How does a small helical protein hold on to a surface where charged side chains, greasy side chains and exposed loop backbone sit side by side? Covering the nonpolar parts is rewarding, but every polar group covered along the way gives up its water and needs a new partner. That is the problem posed by our target, a bacterial EndoU nuclease domain-containing protein from Kitasatospora setae.

Here is the target sequence, which may be a single domain of that protein: MLAGNTPVLVHNTGFCLQAANSAVLKAVENPSAFFIKNKHLSFSRGTWAKFDSADIAEVQGWVAQALKSDKAVFMQNGLRDTFKVEVDTGRVIGTQGQTGIRIIVSNDGRVINALPVNP

And here is our starting design, a minibinder of 86 residues: GEKEIEKAIREVIKKYVDKPGLLELHLTKLAFTFAKAEEAKEFRRVVRKLISQATNPIVKEKLNDQLQAADHFEREQEKERKKAAQ

A model of the two together, with the target as the first chain:
Amino acid sequence: MLAGNTPVLVHNTGFCLQAANSAVLKAVENPSAFFIKNKHLSFSRGTWAKFDSADIAEVQGWVAQALKSDKAVFMQNGLRDTFKVEVDTGRVIGTQGQTGIRIIVSNDGRVINALPVNP
Amino acid sequence: GEKEIEKAIREVIKKYVDKPGLLELHLTKLAFTFAKAEEAKEFRRVVRKLISQATNPIVKEKLNDQLQAADHFEREQEKERKKAAQ
């Protein structure tokens, strides 16, 4: 079962992949609680990344689907007690052609930020 | 209280004023933390005060984002209270 190798990353960064997976599973139980900033919705005026939707519930659904994807890449985030999930969704979801979503998740299972990115 | 909230926000601004992405994330984490501690109203009041004092437009923008964050996390906390009371 185990190959005898254990990831060492957990001890040095405060990041634990097993804990991150558990936090994601908790978060996706309630996508309507995901925090999506108005600045990242398509009606926003400014130069920042925007989802190609003005419907927050639709964007919350995209984030939930991304978190469930087997293409999700879990990464250490600079903010303690959080982690980053980046997912290439395979389709255009941002107003500038972005196909990826970057999602910041707290260790207690809350999505506290999400924005489109170029993978 | 408000003194502790202001101290926390000012420390984050001091550390991350030159790193806007991290500034935004750390401030949003504070909004979440204080809403969970039932201090969303105090957090908003301090944020509004600091917005009025800010001269750096990036700091002002990132602080303003936190008003929506505080409202959001307060509503989620209220839903949790209602659920627990039933």

The binder meets the target with its second and fourth helices, and each swap is made on the best design so far. Nothing here is measured: the structures are predicted, and every effect on binding is a computed judgment of the modelled interface.

## Variant 1: E76R

We begin on the binder's fourth helix with E76R, which is computed to be unfavorable. The glutamate rests against target A33, and with arginine there, the binder can no longer be placed with confidence. Touching an alanine hardly explains that. Perhaps the charge reversal matters, since target R110 is in the neighborhood. We keep the glutamate.

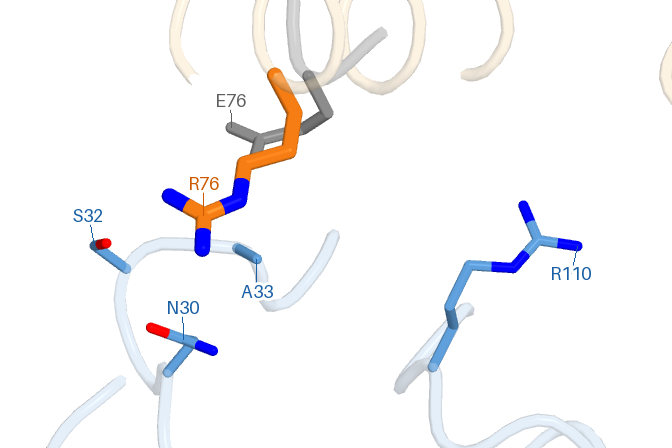
The E76R swap, with the old side chain in gray, the new one in orange, and target N30, S32, A33 and R110 in blue. In every panel, a dashed line is a polar contact in that particular model; the description keeps to bonds found in a majority of the models.

## Variant 2: H72F

One turn back along that helix, H72F comes out ahead in the prediction. The histidine hydrogen-bonds to the backbone of target A33 and leans on F35. Phenylalanine gives up the hydrogen bond but lies along target A33, F34 and F35, while binder E24 loses some packing against target K37. The likely lesson is that broad nonpolar cover of this loop is worth more than the polar contact. We carry H72F forward.

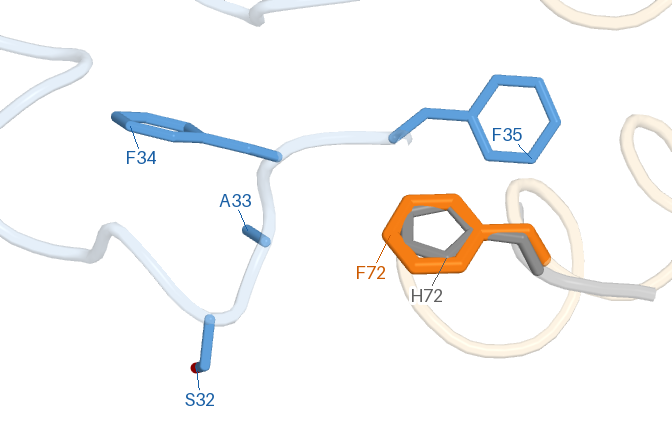
H72F beside target S32, A33, F34 and F35.

## Variant 3: Q68E

Q68E, also on the fourth helix, is inferior by the score. The glutamine nestles among target F35, K37 and N38, hydrogen-bonding to the backbone of I36 and N38 and to the N38 side chain. The glutamate variant has no reliable placement to inspect. Still, an amide can both donate and accept hydrogen bonds, whereas a carboxylate only accepts, so the missing donor is a reasonable suspect. Q68 stays.

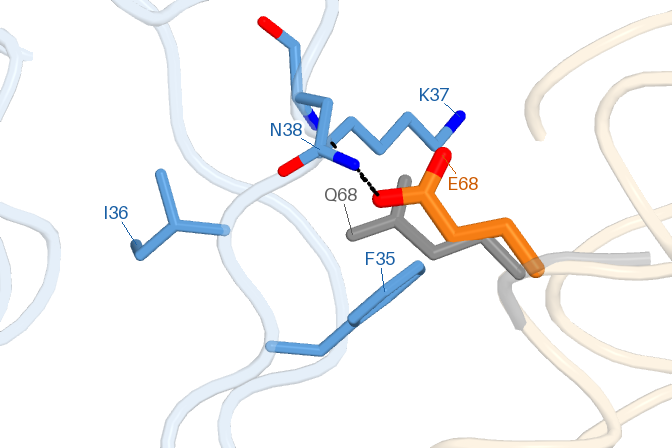
Q68E with target F35, I36, K37 and N38.

## Variant 4: F73I

Next is F73I, and it comes out behind in the prediction. From the fourth helix, the phenylalanine presses against target F35 and I112, a nonpolar patch. With isoleucine, the modelled arrangement becomes uncertain. Both side chains are hydrophobic, so we might infer that this patch calls for the reach or flat face of a ring. We leave F73 in place.

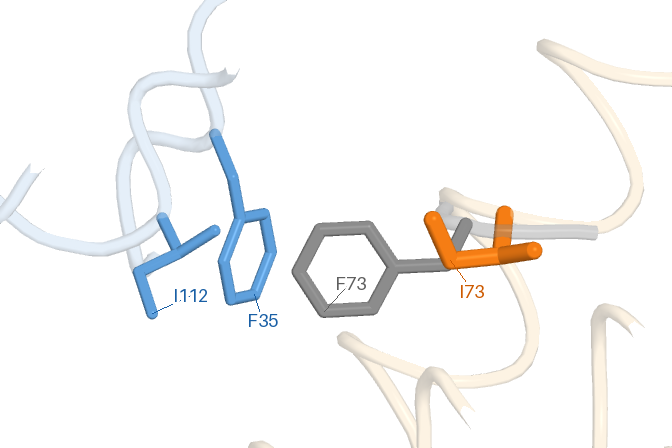
F73I next to target F35 and I112.

## Variant 5: E24K

Over on the second helix, E24K is computed to be strongly unfavorable. The glutamate forms salt bridges with target K37 and K39 and also lies against K39. The lysine variant yields no trustworthy complex. Putting a positive charge beside those lysines presumably turns attraction into repulsion, and the swap is dropped.

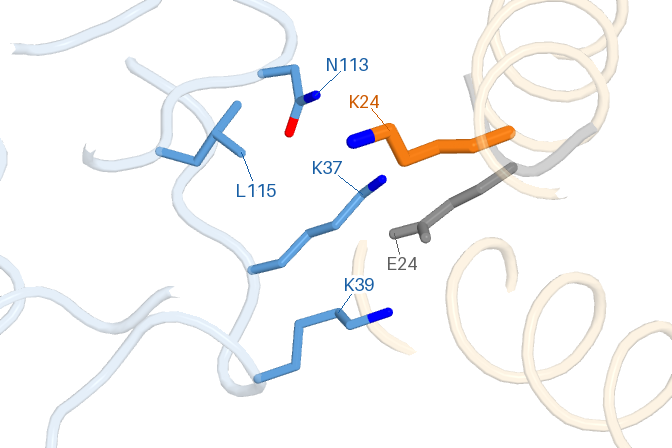
E24K, laid onto the earlier design's pose, with target K37, K39, N113 and L115.

## Variant 6: Q77Y

Q77Y, toward the end of the fourth helix, is superior by the score. Glutamine only grazes target R110, whereas tyrosine settles against it. An aromatic ring offers a broad surface to an arginine, which may be the source of the gain.

Other contacts shift too. Binder L22 now meets target G78, binder E24 loses its salt bridge to target K39, and binder T28 loses its contact with target F35 and its hydrogen bond to K37. The best design so far is now H72F+Q77Y.

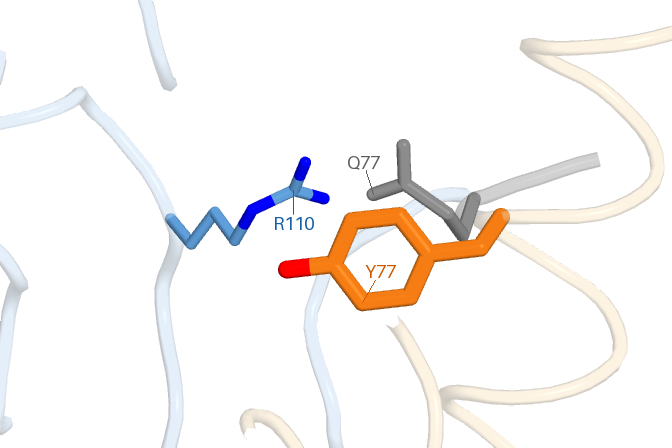
Q77Y alongside target R110.

## Variant 7: Q68E

On this updated background we meet Q68E again, and it is computed to be unfavorable. This time we have contacts to read. Glutamate still touches target F35 and N38 and keeps the hydrogen bonds to N38, but it loses the bond to the I36 backbone and the contact with K37. That fits the idea of a missing donor.

Elsewhere, binder E24 regains its salt bridge to target K39, and binder K29 hydrogen-bonds to the backbone of target R80. These apparently do not compensate, so we stay with glutamine.

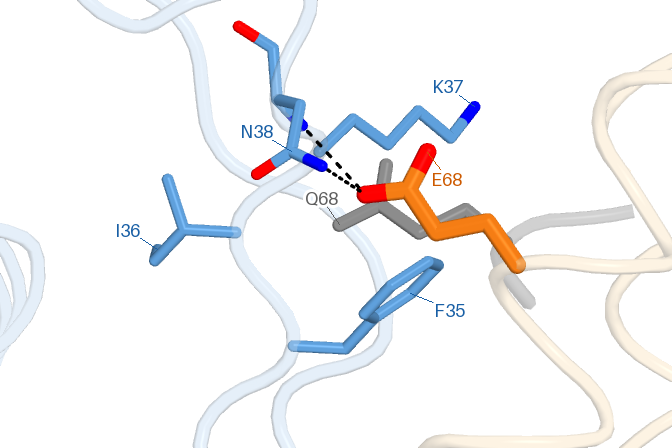
Q68E among target F35, I36, K37 and N38.

## Variant 8: E76W

With E76W, the design comes out far behind in the prediction. We go from a glutamate touching target A33 to a binder whose position is unresolved. Tryptophan may be too bulky, but like arginine it also removes the negative charge, and the contacts cannot separate those explanations. E76 remains.

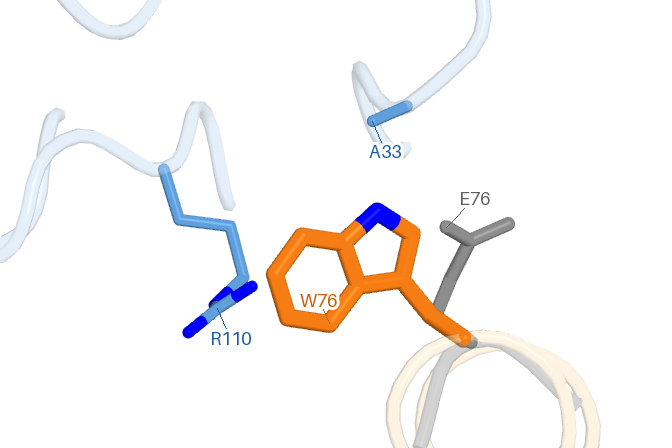
E76W near target A33 and R110.

## Variant 9: K29H

Back on the second helix, K29H is computed to be strongly favorable. In the best design so far, the lysine simply leans on target L79. Histidine keeps that contact, adds one with target R80 and hydrogen-bonds to the R80 backbone. A compact, mostly neutral ring plausibly suits this arginine-bearing loop better than a flexible positive chain does.

The changes spread along the helix. Binder E24 recovers its salt bridge to target K39, and binder T28 touches and hydrogen-bonds to target K37, while binder L22 and L25 let go of target G78 and I104, respectively. We continue with K29H+H72F+Q77Y.

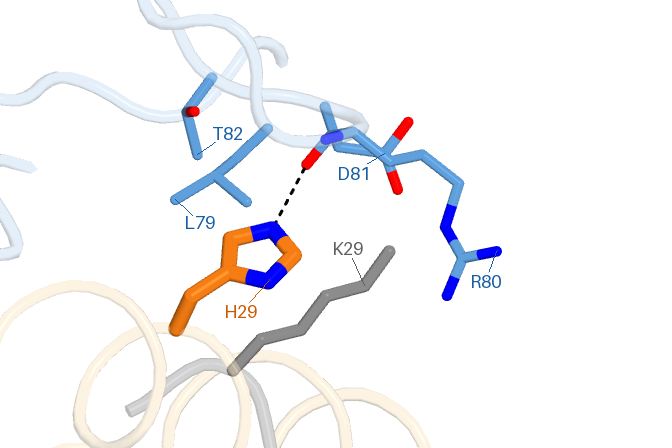
K29H with target L79, R80, D81 and T82.

## Variant 10: F73V

F73V is markedly inferior by the score. The ring that lies against target F35 and I112 is gone, and the prediction cannot settle on a complex. Valine, like isoleucine, is a shorter, branched side chain that is less at home in a helix. Both results suggest that being hydrophobic is not enough here, and we retain phenylalanine.

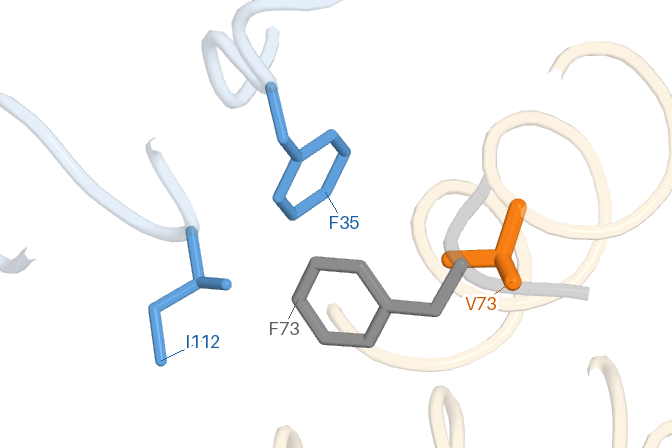
F73V beside target F35 and I112.

## Variant 11: F72M

At the neighboring binder position, F72M comes out well behind in the prediction. Methionine still reaches target A33 and F35 but misses F34, while binder F32 picks up a contact with target D81. The original histidine also misses F34, so covering this whole stretch of loop may be what sets phenylalanine apart. F72 stays.

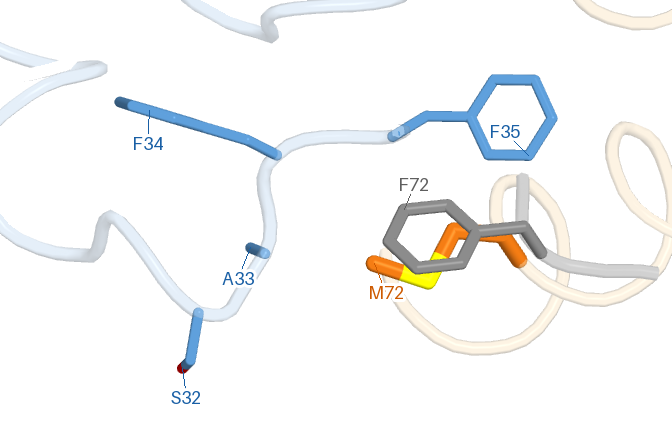
F72M against target S32, A33, F34 and F35.

## Variant 12: Y77T

The swap Y77T is computed to be highly unfavorable. By now the tyrosine both lies against target R110 and hydrogen-bonds to D108 and R110. Threonine keeps only a hydrogen bond to R110. It has a hydroxyl too, but seemingly lacks the reach and surface to do the rest.

Around it, binder F32 moves from target T82 to R110, binder K36 switches its salt bridge from target D81 to D108, and binder E80 loses its salt bridge to target K26. We keep the tyrosine.

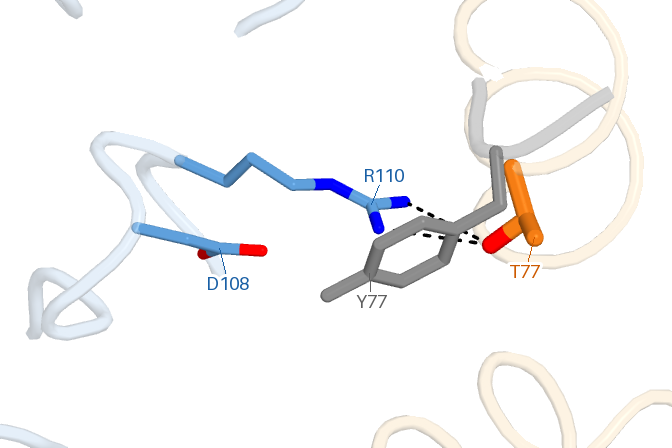
Y77T with target D108 and R110.

## Variant 13: H26F

H26F, on the second helix, is inferior by the score. Histidine and phenylalanine both rest on target L79, so the contacts do not explain the difference. Notice that the same exchange is favored at binder position 72: its value depends on the surroundings. H26 is retained.

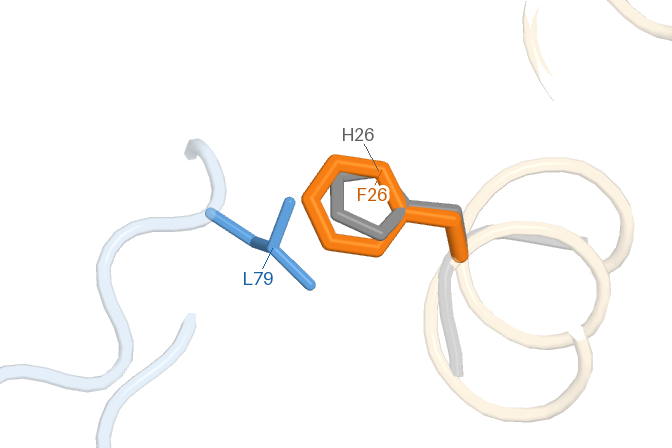
H26F next to target L79.

## Variant 14: E24M

Now take E24M, which comes out far behind in the prediction. Methionine lies against target K37 and K39 but cannot form the glutamate's salt bridges with them. Binder Q68 also loses its hydrogen bond to the target I36 backbone and its contact with K37. Filling the space seems a poor substitute for pairing the charges, and we set this variant aside.

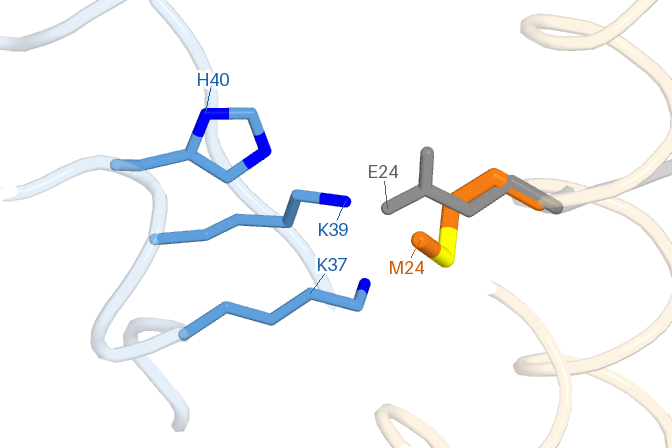
E24M near target K37, K39 and H40.

## Variant 15: E76K

E76K is computed to be very unfavorable. In place of the glutamate's modest contact with target A33, we again get no dependable model of the complex. Arginine, tryptophan and lysine all remove an acid and add a larger side chain. Either could matter, and the contacts leave the cause open. We hold on to E76.

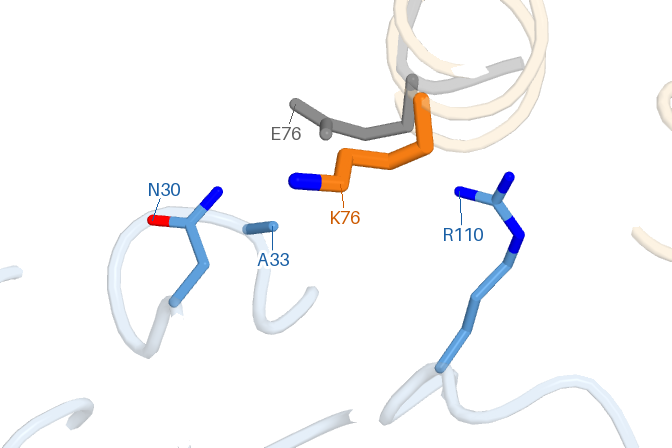
E76K, laid onto the earlier design's pose, with target N30, A33 and R110.

## Variant 16: E24Q

By the score, E24Q is greatly inferior. Glutamine touches target K37, but the salt bridges to K37 and K39 are gone, and binder Q68 again loses its hold on the target I36 backbone and on K37. Glutamine has nearly the shape of glutamate, so this is our cleanest evidence that the charge itself matters, in line with the lysine and methionine variants. E24 stays.

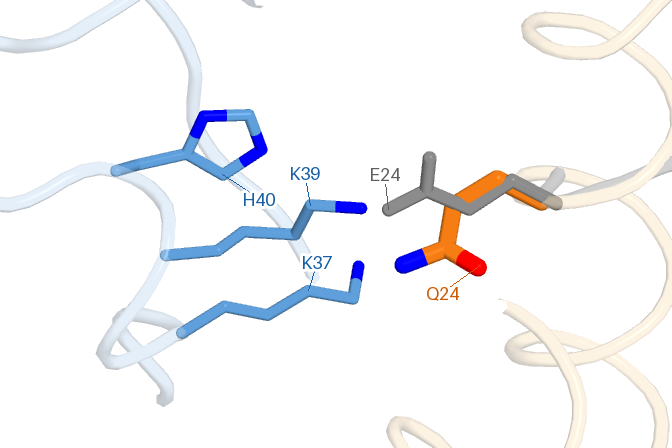
E24Q beside target K37, K39 and H40.

## Variant 17: F32Q

F32Q, on the second helix, comes out a long way behind in the prediction. The phenylalanine sits against target T82, S106 and I112, whereas glutamine only brushes S106, D108, R110 and I112. A flexible polar chain probably cannot cover these strands as the ring does.

The rest of the helix loosens as well: binder E24 loses its salt bridge to target K39, binder T28 its packing against target K37, and binder H29 its hydrogen bond to the target R80 backbone. A new contact between binder E61 and target W48 does not make up for it, and we keep F32.

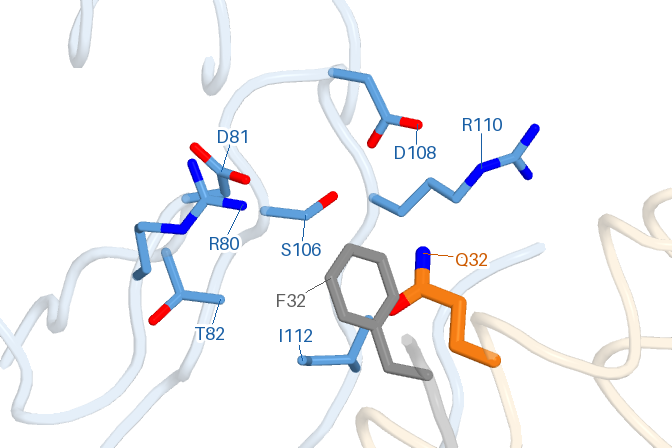
F32Q among target T82, S106, D108, R110 and I112.

## The resulting design

The best design overall is K29H+H72F+Q77Y. It is computed to be far superior to the start, and its interface is predicted with confidence.

Here is its sequence: GEKEIEKAIREVIKKYVDKPGLLELHLTHLAFTFAKAEEAKEFRRVVRKLISQATNPIVKEKLNDQLQAADFFEREYEKERKKAAQ

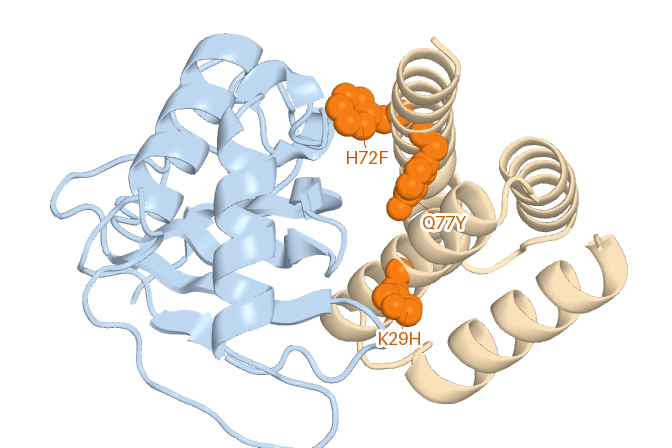
The whole final complex, with the target in pale blue, the binder in pale orange, and the side chains changed by K29H+H72F+Q77Y as orange spheres.

So what does this target want from a binder? First, the predictions favor rings at particular places. Binder F32 covers target T82, S106 and I112, binder F73 meets target F35 and I112, and binder F72 spans the target loop from A33 to F35. Beside the target's arginines, they favor rings that can also hydrogen-bond: binder H29 at the backbone of target R80, and binder Y77 at target D108 and R110.

Second, they favor well-matched polar groups. Binder position 24 does best with an acid facing target K37 and K39, and position 68 with an amide that can bond to the target's loop backbone. Glutamate is preferred at binder position 76, though the reason is unclear. Binder K36, E61, D65 and E80 add modelled salt bridges, but no swap tests them.

As for what to avoid, the predictions go against neutralizing or reversing the charge of binder E24, turning Q68 into an acid, putting a basic or bulky residue at 76, and trading the rings at 32, 72, 73 or 77 for smaller or more flexible side chains. Nor do they reward phenylalanine everywhere: at binder position 26, against target L79, they favor keeping histidine.